# Shaping a minibinder for a Xanthomonas oryzae aldolase

The target is the putative 4-hydroxy-4-methyl-2-oxoglutarate aldolase of Xanthomonas oryzae: MTWTTPDLCDRYPEVTIAEPPFRHFGGRTVFCGPMVTVRCFEDNSRMRELAATPGDARVLVVDGQGSLKHALLGDQIAANAVANGWAGVLIHGGVRDVEMLASLPLGVLALAACPRRTERRDLGDVDVPVSFAGVPFVPGHWLYADANGVLVSPQPLSLDGASGSI

The starting binder has 68 residues: FLEEFRREGFLSARSLLRIFASPDGADARLMIRLYREAGVPAAKELFESFLPRASPENARLIREFVAQ

In silico complex, binder last:
């Protein structure tokens, strides 16, 4: 690991910072990549479909509108996201199977655990801007996450901390 | 696990753990073959994450696959 979100904030003082309610549930606590966005409500159909496609080290940002009544992600979708090369997921909502998630090489940020799965009613919007935690998450923009927080940027940030840290 | 793989195209983390924790390597050999033949792009990274919980025989099978 050659970067941290605090160091990126120091180098890029105007970078957008998400408000802190998210907790790490995945086995990868440092991750970044371009975003693919979903807006849904208690329905993980679009998330499931996207996790089954090549991730190309992207981050799946899911605005479940903060519902904690039904988990959007469990060990099935998470294992498939790993298998397809997704870097991580950021979920404005809940997750389950947290013991299994913690062992997978996937970034998983979410509000809380909850044990009940969503229904799948073939609902949700893909590639739309979503807003939560005081931040607009725009498809194709970049997300950077570690234990300190979550940053977003319209362009990739330089991660060469060695050249800036001397 | 065969029916789950055919229906879903992948196995849950719970199913993978059950297979890799087994002292018998037969199911793990078949599952590794299925993922390889399906061209699953990050199967090596996924399976490697199970090494701490894999049986000794299945840990060997995972390491062999990753080394390819």
């Amino acid at each position: 690991m050659t970067w941290t979100t605090p160091d990126l904030c120091d180098r890029y003082p105007e970078v957008t910072i998400a408000e802190p309610p998210f907790r790490h549930f995945g086995g990868r606590t440092v991750f970044c990549g371009p975003m693919v966005t979903v807006r849904c409500f208690e329905d993980n159909s679009r998330m499931r479909e996207l996790a089954a496609t090549p991730g190309d080290a992207r981050v799946l940002v899911v605005d479940g509108q903060g519902s904690l009544k039904h988990a959007l992600l469990g060990d099935q979708i998470a294992a498939n996201a790993v298998a397809n090369g997704w870097a991580g997921v950021l979920i404005h909502g809940g997750v389950r199977d947290v013991e299994m998630l913690a062992s997978l090489p996937l970034g998983v940020l979410a509000l809380a655990a909850c044990p009940r799965r969503t229904e799948r009613r073939d609902l949700g919007d893909v590639d739309v801007p979503v807003s939560f935690a005081g931040v607009p998450f725009v498809p194709g923009h970049w997300l950077y996450a570690d234990a300190n927080g979550v940053l977003v940027s319209p362009q990739p940030l330089s991660l060469d901390g060695a050249s800036g840290s001397i | 696990f065969l029916e789950e793989f055919r229906r879903e195209g992948f196995l849950s983390a719970r199913s993978l753990l059950r297979i890799f924790a087994s002292p018998d390597g037969a199911d793990a050999r078949l599952m590794i073959r299925l993922y390889r033949e399906a061209g699953v792009p990050a199967a090596k990274e996924l399976f490697e994450s199970f090494l701490p919980r894999a049986s000794p025989e299945n840990a060997r099978l995972i390491r062999e696959f990753v080394a390819q």

The site centres on a target helix carrying Asp75, Gln76, Asn80, Val82 and Ala83. Nearby lie nonpolar Met100, Leu104 and Pro105, and charged Arg28, Arg48 and Asp97.

All structures, and all verdicts on whether binding rises, falls or holds, are computed rather than measured. Each design makes substitutions in the incumbent, the best binder so far.

## Design 1: phenylalanine 10 to serine

The binder's loop residue Phe10 rests against target Gln76 and Asn80. Should the serine variant be considered a downgrade?

Result: No, a predicted upgrade, and the new incumbent. Ser10 still touches Asn80, and its backbone hydrogen-bonds to Gln76, while binder Glu8 gains contacts with both. A smaller side chain probably lets the loop settle closer.

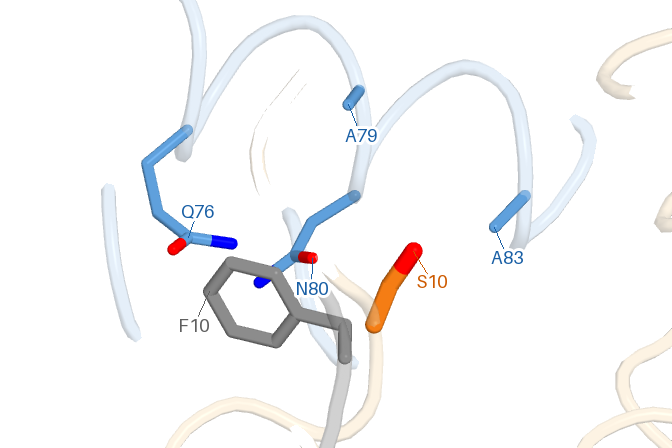
Phenylalanine 10 (gray) to serine (orange), with target Gln76, Ala79, Asn80 and Ala83 in blue. Throughout, dashed lines are the polar contacts of just the one model drawn; the description keeps to bonds found in a majority of the models.

## Design 2: glutamate 8 to aspartate

Glu8, in helix 1, pairs with target Arg48 and contacts Gln76 and Asn80. Imagine aspartate there: how would affinity compare?

Result: Predicted affinity is comparable, and the incumbent stays. Asp8 keeps only the salt bridge, which may be enough here.

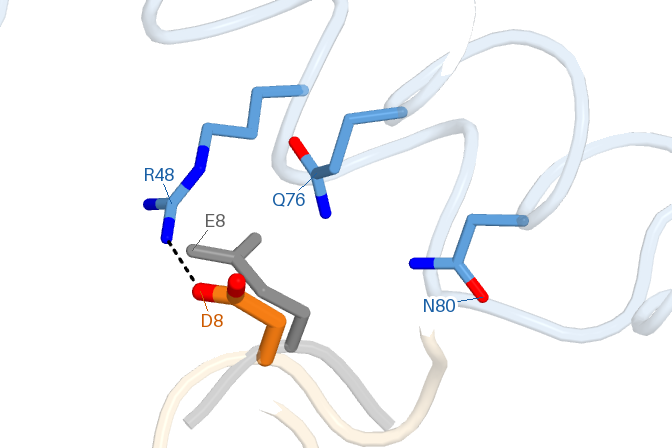
Glutamate 8 to aspartate, with target Arg48, Gln76 and Asn80.

## Design 3: alanine 42 to phenylalanine

Loop residue Ala42 touches target Ala83, and their backbones share a hydrogen bond. Should we worry that phenylalanine might wreck binding?

Result: No, it seems to leave modelled binding alone, and the incumbent stays. Phe42 keeps both contacts and reaches target Asn84 and Gly85. Losses elsewhere, including the salt bridge to target Arg28, may offset the added packing.

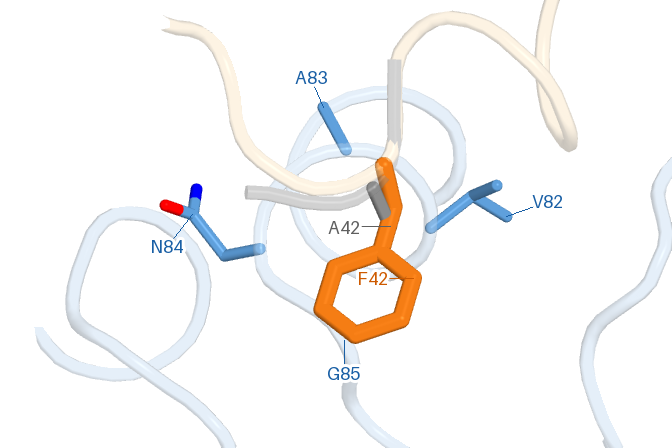
Alanine 42 to phenylalanine, with target Val82 through Gly85.

## Design 4: serine 10 to valine, glutamate 45 to tryptophan, arginine 53 to threonine

Ser10 contacts target Gln76 and Asn80. Glu45, in helix 4, pairs with target Arg28 and touches Pro105, while loop residue Arg53 hydrogen-bonds to target Ser103. Any benefit from replacing all three?

Result: None. The set is a large predicted liability. Val10 and Trp45 still touch the target and Thr53 lets go, so all three polar links vanish. That may explain the drop, though no substitution can be singled out.

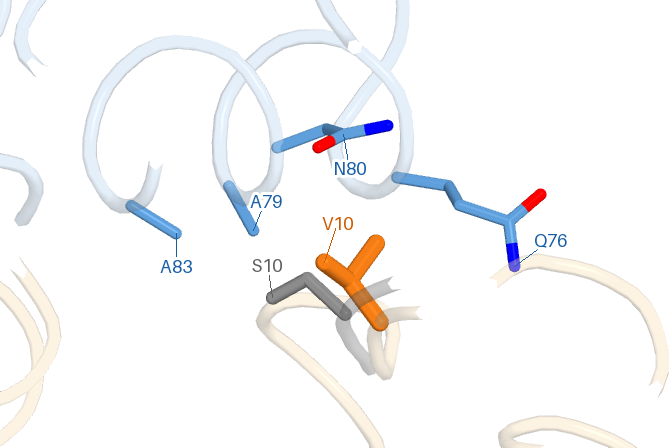
Serine 10 to valine, with target Gln76 and Asn80.

## Design 5: glutamate 8 to aspartate, methionine 31 to alanine, glutamate 45 to arginine

Glu8 and Glu45 form salt bridges with target Arg48 and Arg28 respectively; Met31, in helix 3, has no lasting target contact. Is this variant a downgrade?

Result: No, a computed upgrade, and all three carry forward. Asp8 hydrogen-bonds to target Gln76. Arg45 touches target Val82 and Pro105 and hydrogen-bonds to the latter's backbone, despite the nearby positive Arg28. Asp8 alone is neutral, so the gain presumably involves the other substitutions or the combination.

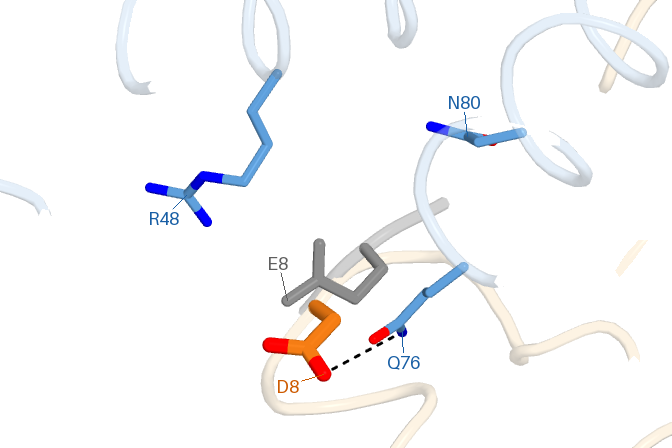
Glutamate 8 to aspartate, with target Arg48, Gln76 and Asn80.

## Design 6: arginine 14 to glutamate, proline 41 to threonine, leucine 46 to lysine

Arg14, in helix 2, contacts target Asp75, Glu99 and Met100. Loop residue Pro41 touches target Asn84, and Leu46, in helix 4, covers target Ala79, Val82 and Ala83. With all three replaced, how would affinity compare?

Result: Predicted affinity is far lower, and the binder cannot be placed reliably. Plausibly, Glu14 repels the target's acids and Lys46 pushes charge onto a nonpolar patch, but the effects are not separated.

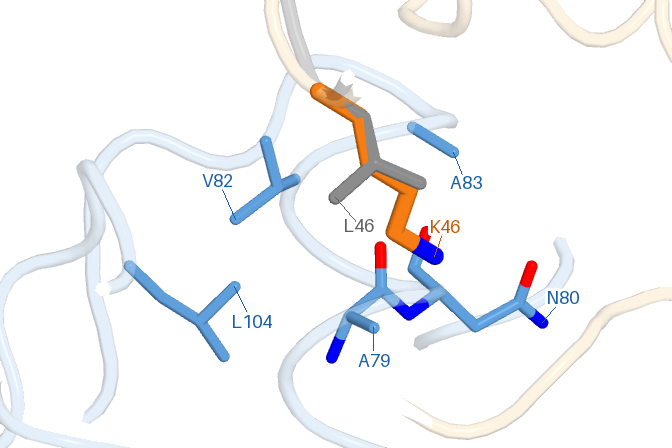
Leucine 46 to lysine, drawn on the incumbent's pose, with target Ala79, Val82 and Ala83.

## Design 7: aspartate 27 to alanine

Asp27, in helix 3, makes no regular contact with the target. Is alanine cause for worry?

Result: No, predicted binding holds, and the incumbent stays. Ala27 is also away from the interface. Binder Arg45 loses its contact with target Val82 and its hydrogen bond to Pro105, suggesting neither is essential.

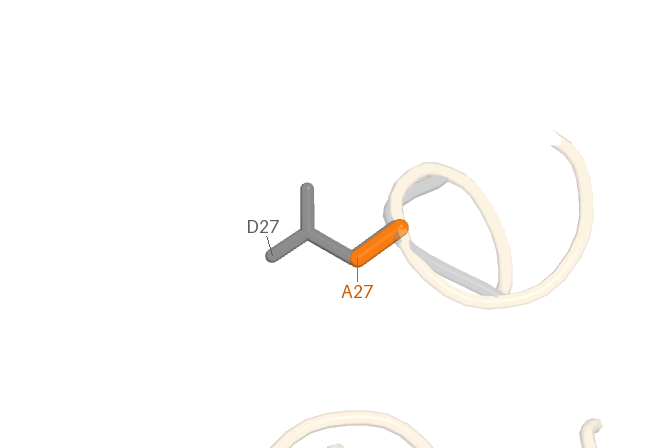
Aspartate 27 to alanine, with no target residue close enough to draw.

## Design 8: glutamate 4 to aspartate

Glu4, in helix 1, only grazes target Gln76. Any binding benefit from shortening it?

Result: No predicted benefit, no harm, and the incumbent stays. Asp4 falls out of contact, giving up an interaction that probably contributes little.

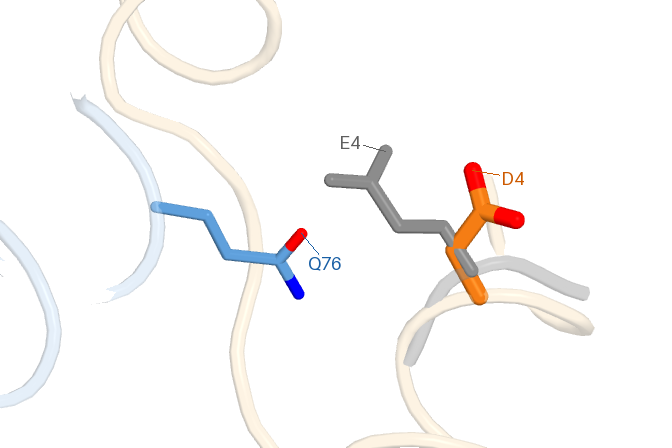
Glutamate 4 to aspartate, with target Gln76.

## Design 9: serine 12 to arginine

Loop residue Ser12 lies against target Gln76. Should arginine count as a downgrade?

Result: No, the prediction is essentially a lateral move, so Ser12 stays. Arg12 forms salt bridges with target Asp75 and Asp97 but approaches Arg96. Repulsion and the cost of ordering a long side chain may cancel the gain.

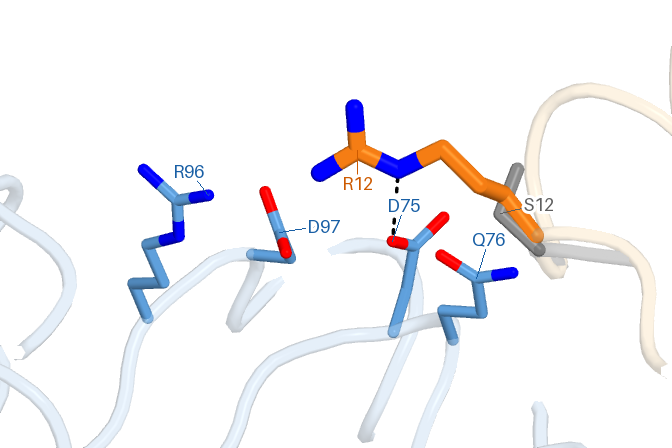
Serine 12 to arginine, with target Asp75, Gln76, Arg96 and Asp97.

## Design 10: phenylalanine 50 to arginine

Phe50, in helix 4, just brushes target Leu104. Picture a binder differing only by arginine here: how would its affinity compare?

Result: Computed affinity is lower than the incumbent's. Arg50 hydrogen-bonds to target Ser103, but binder Ala13 loses its backbone hydrogen bond to target Asp75. The aromatic ring may support the binder's own packing in a way arginine cannot.

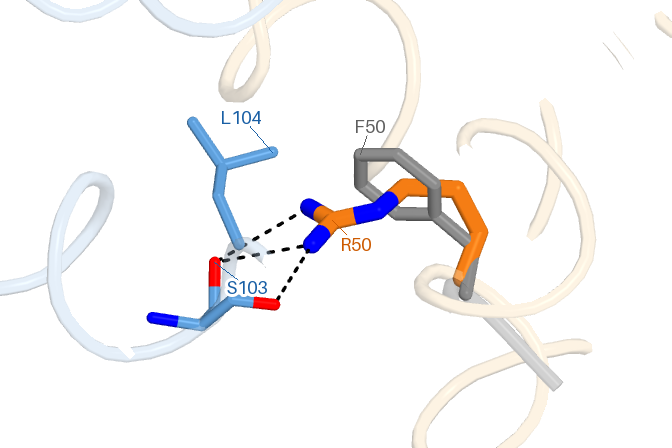
Phenylalanine 50 to arginine, with target Ser103 and Leu104.

## Design 11: arginine 14 to asparagine

Arg14 pairs with target Glu99, leans on Met100 and hydrogen-bonds through its backbone to Asp75. Should we fear for binding with asparagine?

Result: Yes, binding is predicted to worsen sharply. Asn14 retains only the backbone bond, and binder Ser10 and Arg45 lose hydrogen bonds too. A short, neutral side chain seems poorly matched to this acidic patch.

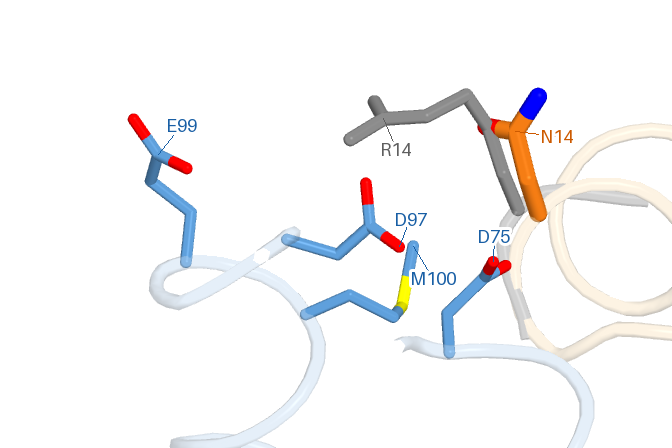
Arginine 14 to asparagine, with target Asp75, Asp97, Glu99 and Met100.

## Design 12: leucine 11 to arginine, arginine 45 to aspartate, arginine 53 to histidine

Loop residue Leu11 skims target Gln76 and Ala79, Arg45 contacts target Val82 and Pro105, and Arg53 bonds to target Ser103. Any benefit from this trio?

Result: None. It is a severe predicted liability, with no dependable bound arrangement. Asp45 might look complementary to target Arg28, but there are no contacts to show what happens or which substitution costs most.

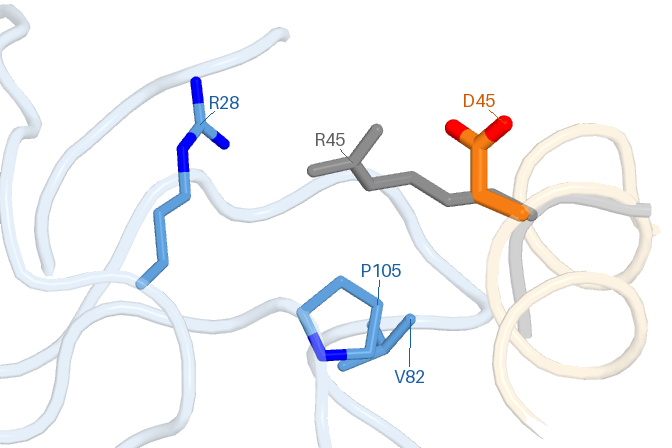
Arginine 45 to aspartate, drawn on the incumbent's pose, with target Arg28, Val82 and Pro105.

## Design 13: glutamate 4 to leucine, aspartate 8 to histidine, serine 12 to leucine

All three existing residues meet target Gln76: Glu4 faintly, Asp8 with a hydrogen bond and Ser12 by packing. Is replacing them a downgrade?

Result: Yes, a large predicted downgrade, and no trustworthy complex emerges. Removing several polar groups around Gln76 may be responsible, though the individual effects are unknown.

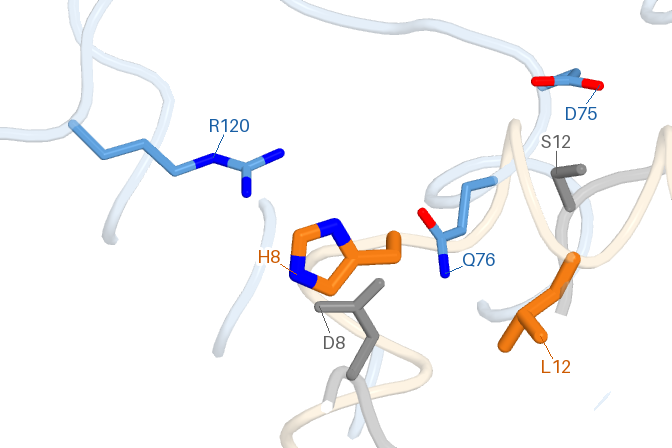
Aspartate 8 to histidine and serine 12 to leucine, drawn on the incumbent's pose, with target Asp75, Gln76 and Arg120.

## Design 14: aspartate 8 to histidine

Asp8 touches and hydrogen-bonds to target Gln76. If histidine here is the only difference, how does affinity compare?

Result: Modelled affinity is lower. His8 still touches Gln76 but hydrogen-bonds to target Arg48 instead. Since glutamate and aspartate perform alike, negative charge near that arginine is probably what matters.

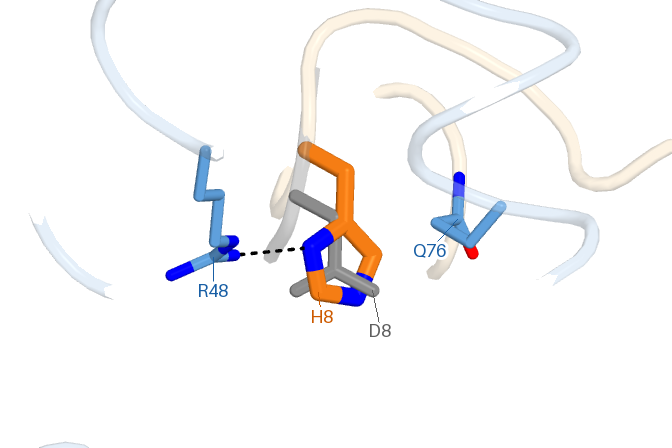
Aspartate 8 to histidine, with target Arg48 and Gln76.

## Design 15: arginine 53 to glutamine

Arg53 hydrogen-bonds to target Ser103. Should glutamine worry us?

Result: Yes, binding is expected to weaken. Gln53 hardly reaches Ser103, and binder Ser10 loses its hydrogen bonds to target Gln76. Arginine's length may help secure this edge of the interface.

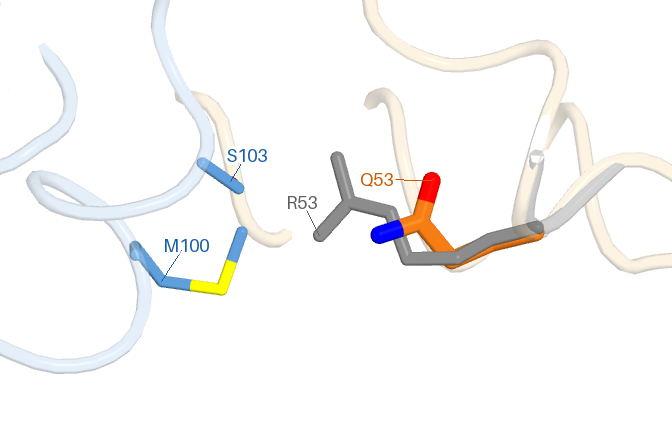
Arginine 53 to glutamine, with target Met100 and Ser103.

## Design 16: valine 40 to lysine

Loop residue Val40 sits against target Ala83. Any binding benefit from lysine?

Result: Yes, a predicted benefit, making this the incumbent. Lys40 keeps the Ala83 contact and hydrogen-bonds to target Asn80. Its hydrocarbon stem likely stands in for valine while its amine reaches a polar partner, though contacts also shift elsewhere.

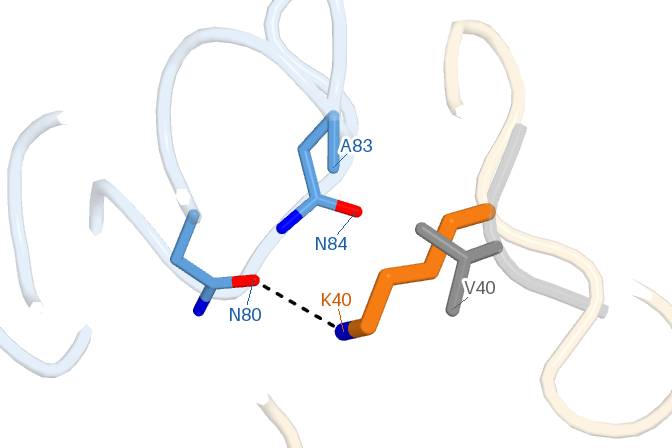
Valine 40 to lysine, with target Asn80, Ala83 and Asn84.

## Design 17: arginine 14 to proline

Arg14 now forms salt bridges with target Asp75 and Asp97, alongside its backbone hydrogen bond to Asp75. Should proline be considered a downgrade?

Result: Yes, a steep predicted downgrade. Pro14 merely touches target Asp75 and Met100, and binder Ala13 also loses its hydrogen bond to Asp75. Proline has neither a positive charge nor a backbone NH, which probably explains the loss.

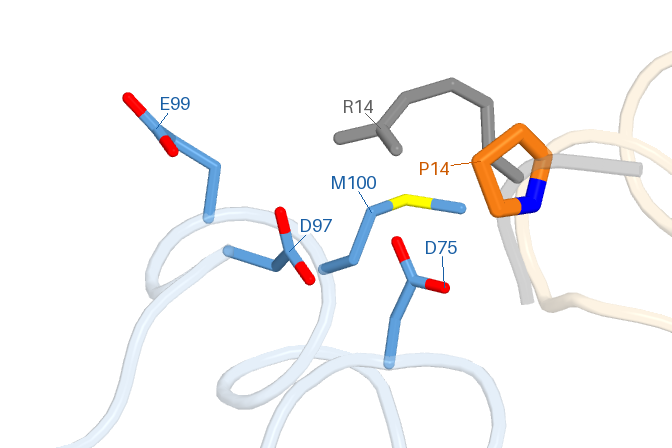
Arginine 14 to proline, with target Asp75, Asp97, Glu99 and Met100.

## What this target wants from a binder

Design 16 is the best overall, with predicted binding far better than the start. It carries Asp8, Ser10, Ala31, Lys40 and Arg45.

Its sequence is: FLEEFRRDGSLSARSLLRIFASPDGADARLAIRLYREAGKPAAKRLFESFLPRASPENARLIREFVAQ

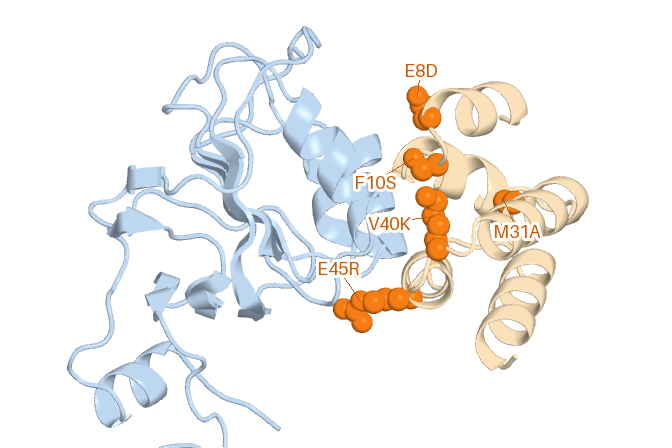
The final complex, target pale blue and binder pale orange, with side chains that differ from the start as orange spheres.

The predictions favor arginine at binder position 14, facing the target's acidic patch, with the backbones of residues 13 and 14 bonding to target Asp75. Along the target helix, they favor an acid at binder position 8, small polar serine at 10 and lysine at 40. They also prefer phenylalanine at 50 and a long arginine at 53, reaching target Ser103.

Nonpolar contacts complete the modelled interface, although their individual worth is untested: binder Ala13 and Leu17 cover target Met100, and binder Leu46 covers target Ala79, Val82 and Ala83. Positions 4, 12, 27 and 42 each tolerate the single substitution tried, and extra contacts at 12 or 42 bring no predicted gain.

The predictions argue against asparagine or proline at 14 above all, and against histidine at 8, arginine at 50 and glutamine at 53. Charge at 46 is also suspect, though it is tested only in combination.